The target was the tRNA-binding domain of the phenylalanine--tRNA ligase beta subunit from Xanthomonas euvesicatoria pv. vesicatoria.

Target sequence: GESLGQVVVARIVEAVRHPEADRLQVCSVDAGQGELLQIVCGAPNARAGLVAPLALVGAKIGELTITAAKLRGVASNGMLCSAKELGLDSDASGLFELPDDAPVGQALA

Starting minibinder, 74 residues: SEEELIKIVNDLFEEFFSKSQSAIHKFAENYDEKYRIFVELLKRGKTKEEVRSLIYAYFYNPKVTLEFLKKLVQ

In silico complex, binder last:
Amino acid sequence: GESLGQVVVARIVEAVRHPEADRLQVCSVDAGQGELLQIVCGAPNARAGLVAPLALVGAKIGELTITAAKLRGVASNGMLCSAKELGLDSDASGLFELPDDAPVGQALA
Amino acid sequence: SEEELIKIVNDLFEEFFSKSQSAIHKFAENYDEKYRIFVELLKRGKTKEEVRSLIYAYFYNPKVTLEFLKKLVQ
């Protein structure tokens, strides 16, 4: 069945500077959901082509439940994850980079 | 000027958001209110480094820190 609150393999299709926040980007992300998702992201390695984990709205990451958010007028409908968000490492310096051929839309185990 | 102080606070929040992807979702609600109190602290003579520390304290304990800051700027 379909699982709410999952983290899935996703590809950043486009990343552009946030109009109101110089250090943030507005990403268009393919997560196998039929339409691209808009995600606001501050990670320095976020770029077009990058494959990374995406926590969908409803996902539970530790005690945080991912909800739709709006930052300075721009909606964010999920969270791209670093190794820290995944609980794999204390280092959150950038998004966790998945292989280029990882299957977009598939849940991480 | 107030515009310069606003930019300082914006840079500090964006610095934090670049280091913690979950922070965006924790702070989305009432962002403008939180932003303004830190601008007021700068107006009252707090340094950029002092405000950075208070933003980090706010992330650690949002309710207690925010109540403390509101009393501080009364």
């Amino acid at each position: 069945g379909e699982s709410l609150g999952q983290v899935v393999v996703a590809r950043i299709v486009e990343a552009v500077r946030h109009p109101e926040a110089d250090r943030l980007q507005v990403c268009s992300v393919d997560a196998g959901q039929g339409e691209l998702l808009q995600i606001v992201c501050g990670a320095p390695n976020a770029r077009a082509g990058l494959v990374a984990p995406l926590a969908l709205v409803g996902a539970k990451i530790g005690e945080l439940t991912i909800t739709a958010a709006k930052l300075r007028g721009v909606a964010s409908n999920g969270m791209l994850c670093s190794a820290k968000e995944l609980g794999l490492d204390s280092d959150a310096s950038g998004l966790f980079e998945l292989p280029d051929d990882a299957p977009v839309g598939q849940a991480l185990a | 000027s107030e515009e310069e102080l606003i930019k300082i606070v914006n840079d500090l929040f964006e610095e934090f958001f670049s280091k913690s992807q979950s922070a965006i979702h924790k702070f989305a609600e009432n962002y403008d209110e939180k932003y303004r109190i830190f601008v007021e602290l700068l107006k009252r003579g707090k340094t950029k480094e002092e405000v950075r520390s208070l933003i980090y304290a706010y992330f650690y304990n949002p309710k207690v820190t925010l109540e403390f800051l509101k009393k501080l700027v009364q």

The site on the target consisted largely of loops and strands. It mixed nonpolar residues, including L24, L64, L71 and M79, with charged ones such as R23, R72, K84 and E85. All structures and outcomes here were computed, with each design judged at its modelled interface, and none were measured.

Step 1 made the mutations H25I and K34L in the binder's second helix. Neither old residue had assignable contacts, because the starting design could not be placed reliably on the target. The pair was predicted to improve binding and became the baseline. I25 rested against target L64, while L34 made no lasting contact. A nonpolar side chain meeting a leucine was a plausible source of the gain, although the mutations were not tested separately.

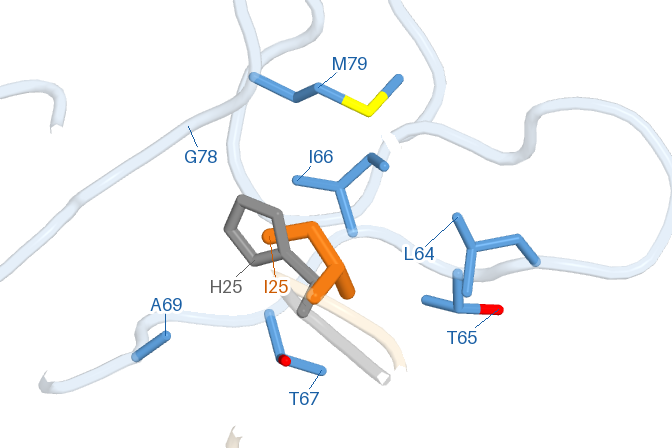
H25I near target L64, I66 and M79, with the old side chain in gray, the new one in orange and target residues in blue. Throughout, dashed lines are the polar contacts of just the one model drawn; the description keeps to bonds found in a majority of the models.

Step 2 reversed a charge on the second helix with E29K, where the glutamate had no steady partner on the target. This was predicted to improve binding, and K29 was carried forward. The lysine had no steady partner either, so direct contacts did not explain the gain.

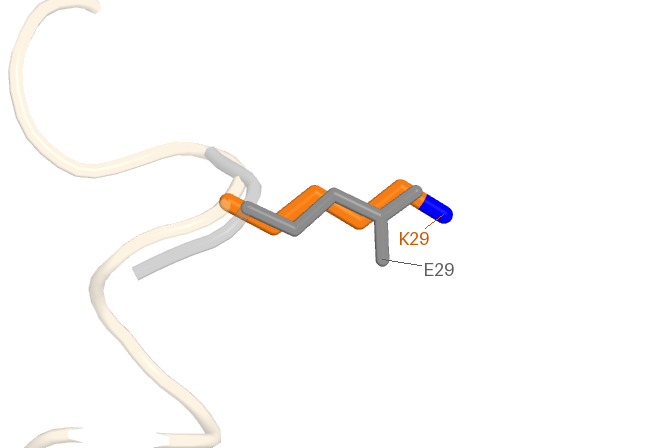
E29K, with no target residue close enough to be drawn.

Step 3 combined F13H, E15D and I25R. F13 had grazed target R72, E15 had grazed target R23, and I25 had packed against target L64 and I66. Together they were predicted to impair binding severely, and the baseline stood. The binder no longer had a reliable placement. A charge pushed into a nonpolar patch was a likely cause, but the other mutations could have contributed.

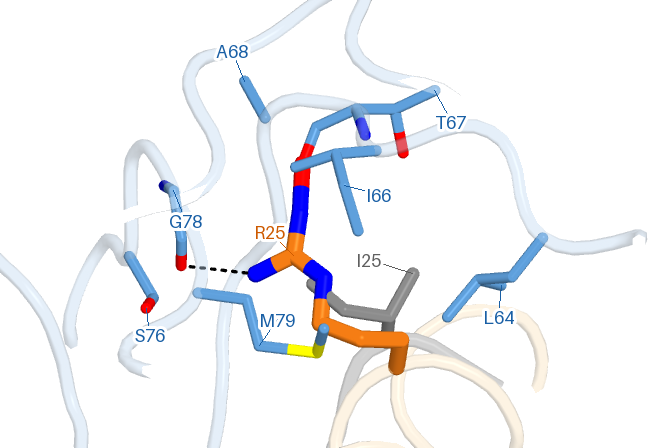
I25R near target L64, I66 and M79.

In step 4, I25M alone replaced the isoleucine lying against target L64 and I66. The mutation was predicted to impair binding and was dropped. Methionine reached the same residues, but binder K26 lost its contact with target L64. The patch appeared sensitive to shape, perhaps suiting a compact, branched side chain more than a long, flexible one.

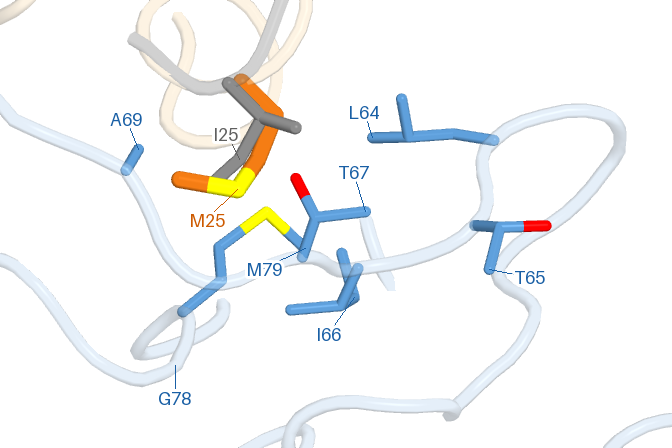
I25M beside target L64, I66 and M79.

Step 5 tried Q21V in the second helix. Q21 had contacted target A43, M79, E85 and L95, with a hydrogen bond from its backbone to E85. Valine was predicted to impair binding, so glutamine stayed. V21 instead met target S82 and formed a backbone-to-backbone hydrogen bond with target A92, while binder K26 lost target L64. The shorter side chain probably could not span the surface that glutamine covered.

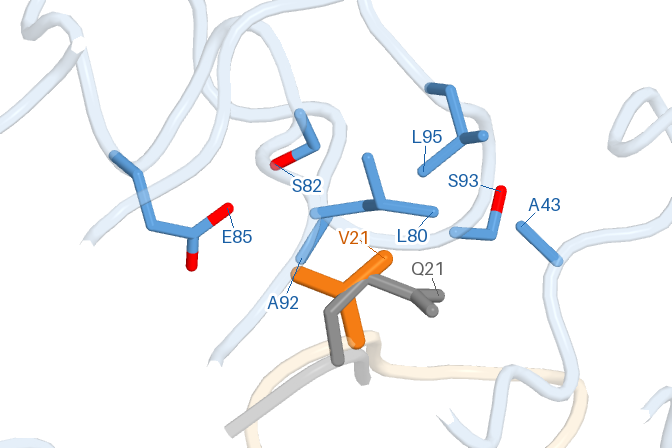
Q21V among target A43, S82, E85, A92 and L95.

Step 6 paired D11K with Y31E. D11 had only brushed target R23, whereas Y31 lay against target L71 and R72 and hydrogen-bonded to the arginine. Predicted binding was essentially unchanged, and neither mutation was kept. K11 had no stable contact, and E31 hydrogen-bonded to the backbone of target R72. Binder N10 gained a backbone hydrogen bond to that arginine, and binder Q21 gained packing and a hydrogen bond at target G42, while contacts with target L95 and V40 disappeared. Gains and losses may have cancelled.

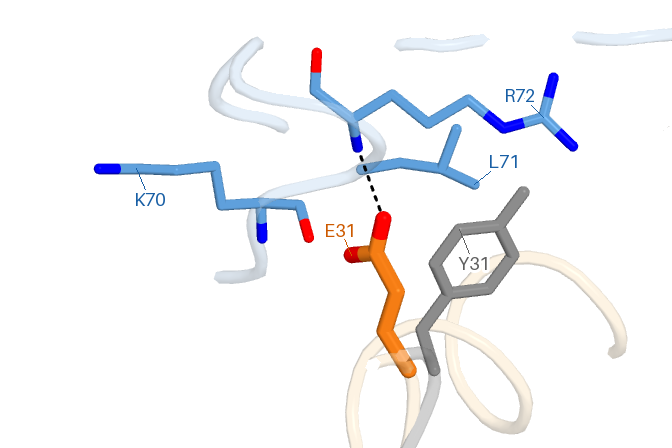
Y31E beside target K70, L71 and R72.

Step 7 introduced F17S in the first helix, where the ring had rested on target L24 and L71. It was predicted to impair binding and was set aside. Serine made only glancing contact with target L24, G42 and A43, suggesting that the leucines needed a larger nonpolar partner.

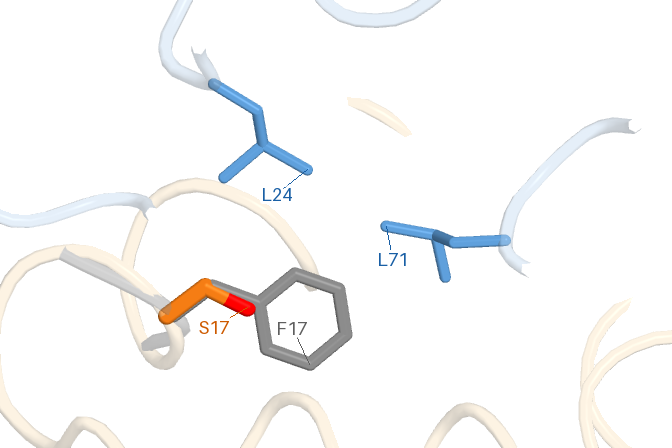
F17S opposite target L24 and L71.

Step 8 was S22A, at a serine in marginal contact with target L64, M79 and E85. Removing the hydroxyl was predicted to improve binding, and A22 joined the baseline. Its backbone hydrogen-bonded to target E85, while binder Q21 gained a hydrogen bond to the backbone of target G42 and lost target L95. Alanine favors helices more than serine does, and may have steadied this part of the second helix.

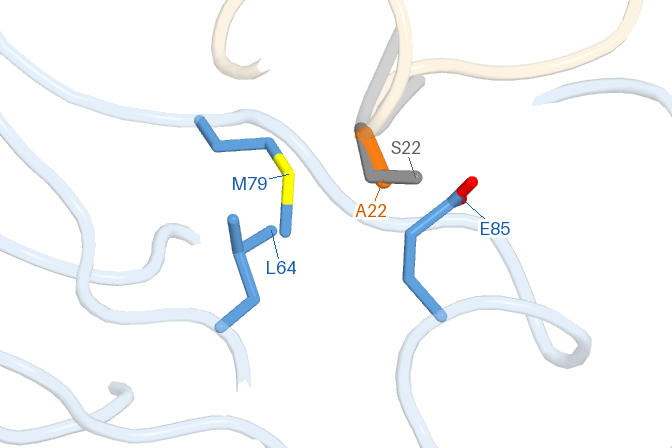
S22A near target L64, M79 and E85.

Step 9 brought in F17T and K29T. F17 had covered target L24 and L71, and K29 had no persistent contact. The combination was predicted to impair binding greatly and was discarded. No dependable bound arrangement emerged. Loss of the ring fitted the result with serine, though this step also removed the previously helpful lysine.

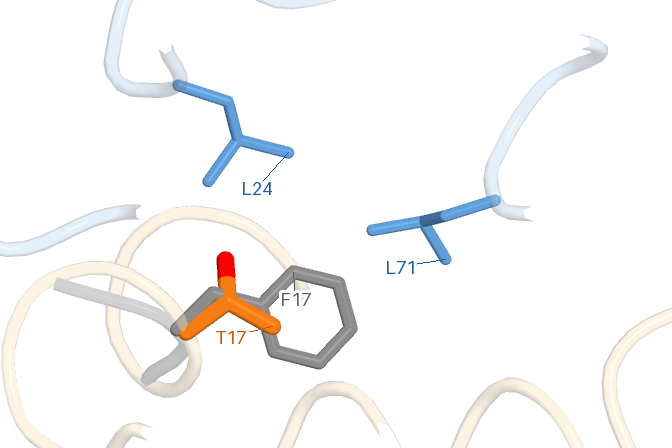
F17T with target L24 and L71.

Step 10 joined K19I to I25W. The backbone of K19 had hydrogen-bonded to target K84, and I25 now sat against target L64, I66 and M79. These mutations were predicted to impair binding sharply, leaving the baseline in place. The binder's position became uncertain. Tryptophan may have been too bulky for the patch, but its effect could not be separated from that of K19I.

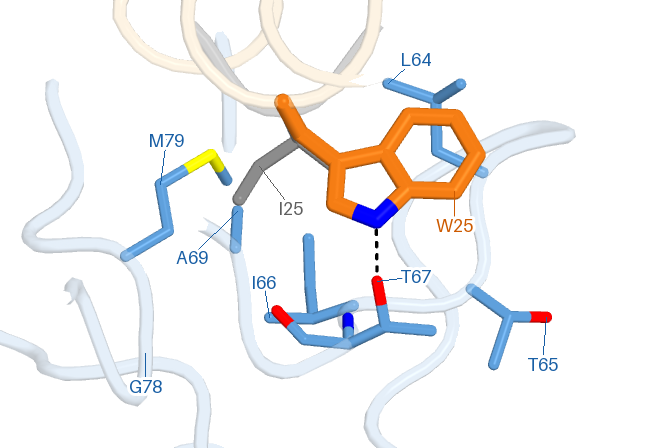
I25W near target L64, I66 and M79.

Step 11 added F13I to the reversions K29E and L34K. Of the old residues, only F13 had reached the target, lightly touching R72. The set was predicted to impair binding heavily and was not retained. None of the new residues held a contact. Elsewhere, the hydrogen bonds from binder K19 to target K84 and binder Q21 to target G42 vanished, as did binder K26's contact with target L64, while Q21 regained target L95. Undoing the gain from step 2 probably accounted for part of the loss.

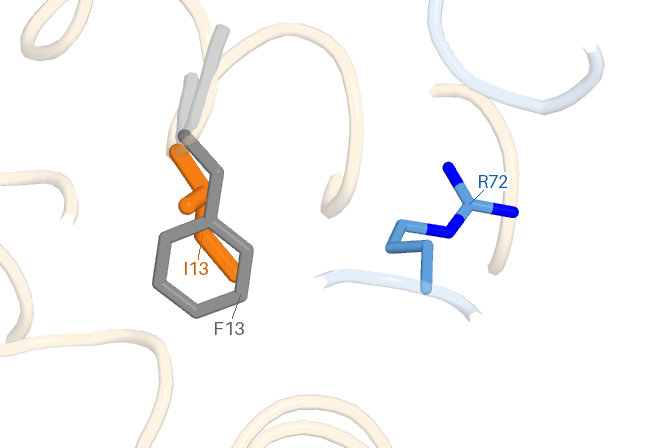
F13I next to target R72.

Step 12 tested Q21P with I25H. Q21 had hydrogen-bonded to target G42 and E85 and packed against A43, M79 and E85, while I25 met target L64, I66 and M79. The pair was predicted to impair binding severely and was dropped. No trustworthy placement remained. Proline lacks both glutamine's side-chain amide and a backbone NH, and histidine restored the more polar starting residue, so either could have been responsible.

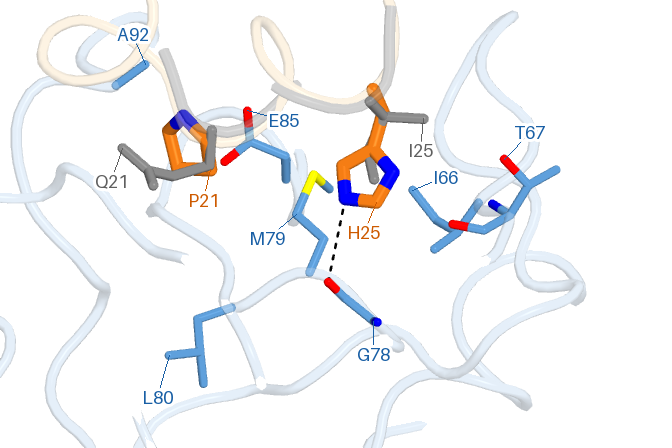
Q21P and I25H near target I66, M79, E85 and A92.

Step 13 altered the first helix with E14Y, E15Q and S18N. E14 had contacted target A21, R23 and R72, hydrogen-bonding to the target backbone at D22 and R23 and forming a salt bridge with R72. E15 had skimmed target R23, and S18 had skimmed target R23 and G42 through P44. The mutations were predicted to impair binding greatly, and the baseline held.

Y14 lay against target R23 and G42 without glutamate's polar bonds, Q15 had no lasting contact, and N18 touched only lightly. A salt bridge appeared between binder D11 and target R23, but binder K19, I25 and K26 lost contacts. Removing the carboxylate from the target's backbone NH groups and arginine seemed the likeliest cause, though it was not isolated.

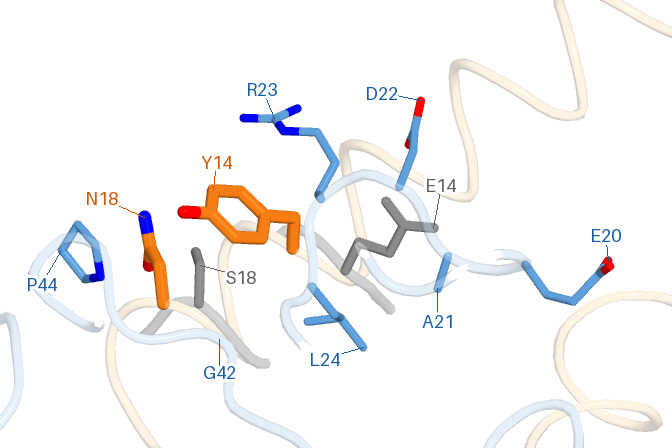
E14Y and S18N beside target A21, D22, R23, G42 and P44.

Step 14 made N61D, at a binder loop residue with no regular target contact. This mutation was predicted to improve binding and entered the baseline. D61 also stayed clear of the target, while binder K19 lost its hydrogen bond to target K84 and binder I25 lost target I66. These contacts offered no explanation for the gain.

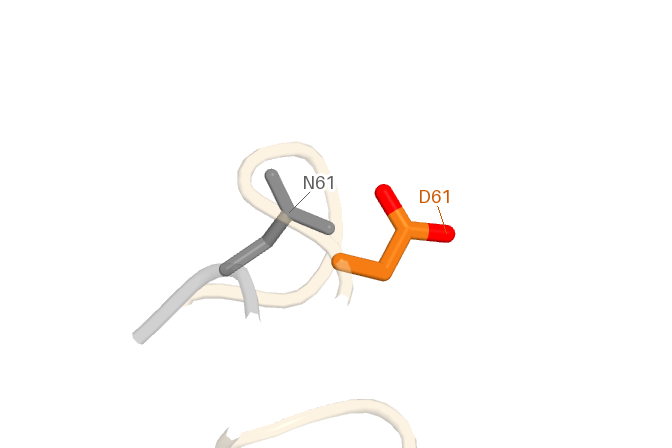
N61D, with the old binder laid onto the new pose and no target residue near enough to draw.

Step 15 tried F16L at a first-helix position without a steady target partner. It was predicted to leave binding about the same, and F16 was retained. Leucine likewise made no contact, consistent with a conservative swap outside the interface.

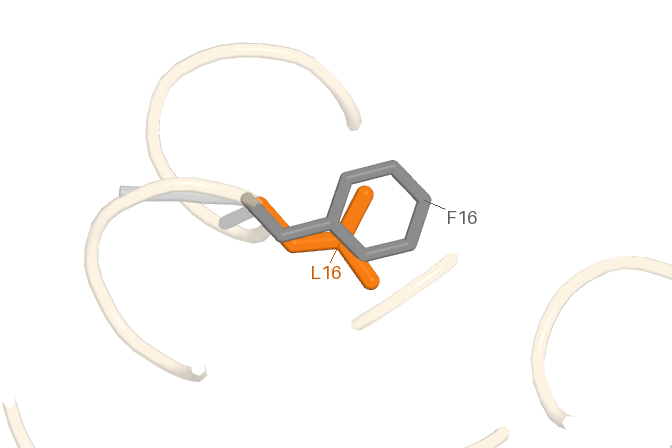
F16L, with no target residue within drawing range.

Step 16 combined L5K, Y35L and T65N, in the first helix, the second helix and a loop, respectively. None of the old residues had consistently touched the target. The set was predicted to improve binding and became the baseline. The replacements made no stable contacts, and binder N10 and Y31 lost hydrogen bonds to target R72. An indirect effect on the binder's fold was possible, but the contacts did not explain the result or single out a mutation.

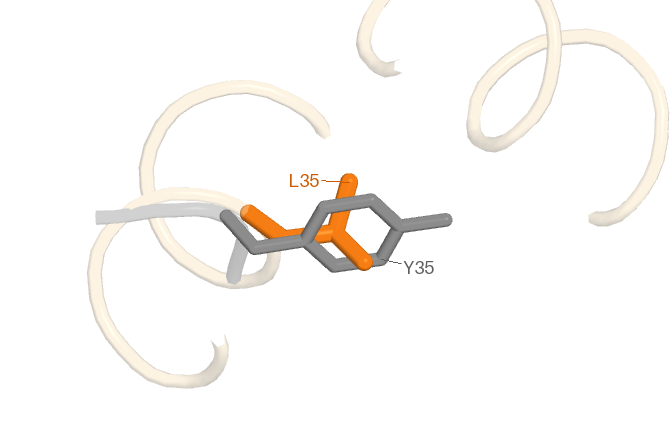
Y35L, with no target residue close enough to show.

Step 17 returned to Q21V on this baseline, where Q21 lay against target G42, A43, M79 and E85 and hydrogen-bonded to G42 and E85. Here valine was predicted to impair binding severely, and it was rejected. V21 touched target C81 and again bonded backbone to backbone with target A92. Binder A22 exchanged its hydrogen bond to target E85 for packing on M79, binder K19 formed a backbone hydrogen bond with target S93, and binder I24 met target V40. The rearranged contacts apparently could not replace those made around glutamine.

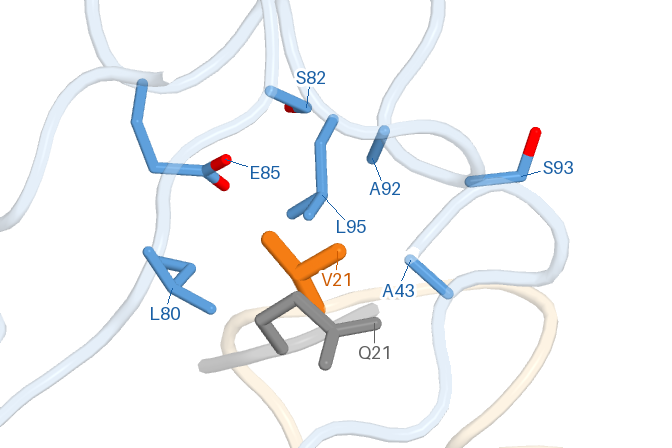
Q21V with target A43, E85, A92 and S93.

Step 18 paired Q21P with the reversion A22S. Q21 had the same contacts with target G42, A43, M79 and E85, and the backbone of A22 also bonded to E85. The mutations were predicted to impair binding greatly and were not kept. P21 rested on target M79, S82 and E85, S22 on target M79, and binder I24 gained target V40 and L71. The hydrogen bonds from the mutated positions were gone, suggesting that added packing was a poor substitute for them.

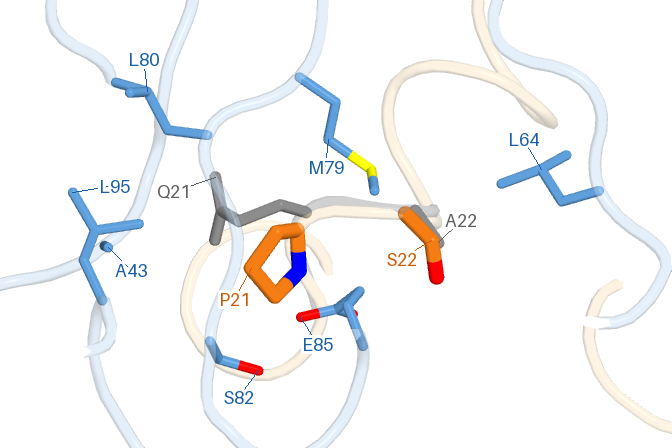
Q21P and A22S near target A43, M79, S82 and E85.

The best design was the baseline from step 16, carrying L5K, S22A, H25I, E29K, K34L, Y35L, N61D and T65N. It had a confidently modelled interface and was predicted to bind far better than the start.

Final sequence: SEEEKIKIVNDLFEEFFSKSQAAIIKFAKNYDELLRIFVELLKRGKTKEEVRSLIYAYFYDPKVNLEFLKKLVQ

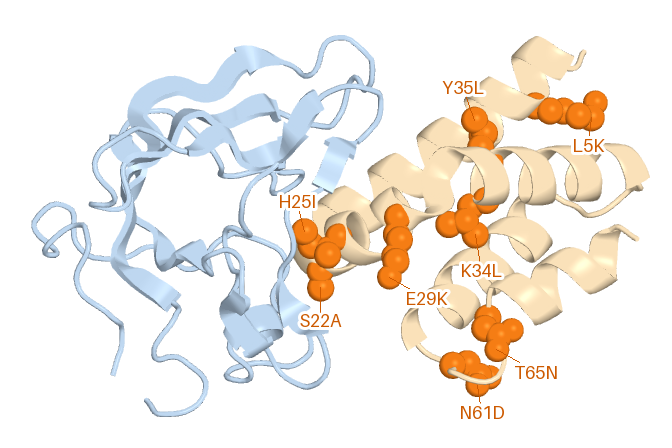
The whole final complex, with the target in pale blue, the binder in pale orange and side chains that differ from the start as orange spheres.

The predictions favored a binder whose first and second helices combined backbone-directed hydrogen bonds with well-fitted nonpolar packing. On the first helix, that meant an acidic E14 against the target backbone at D22 and R23, and a large nonpolar F17 over target L24 and L71. On the second, it meant the long, polar Q21 reaching target G42, a small, helix-favoring A22 joining it in backbone bonds to target E85, and a branched I25 on target L64. Binder N10 and Y31 added packing at target R72, and the backbone of binder K19 bonded to target K84, though Y31 was replaceable when changed alongside D11K. Binder K29 and D61 were also favored without steady contacts.

The predictions argued against valine at binder position 21, serine at 17 or 22, and methionine at 25. On the less direct evidence of combined mutations, they also disfavored proline at 21, threonine at 17, tyrosine at 14, and charged, polar or very bulky side chains at 25.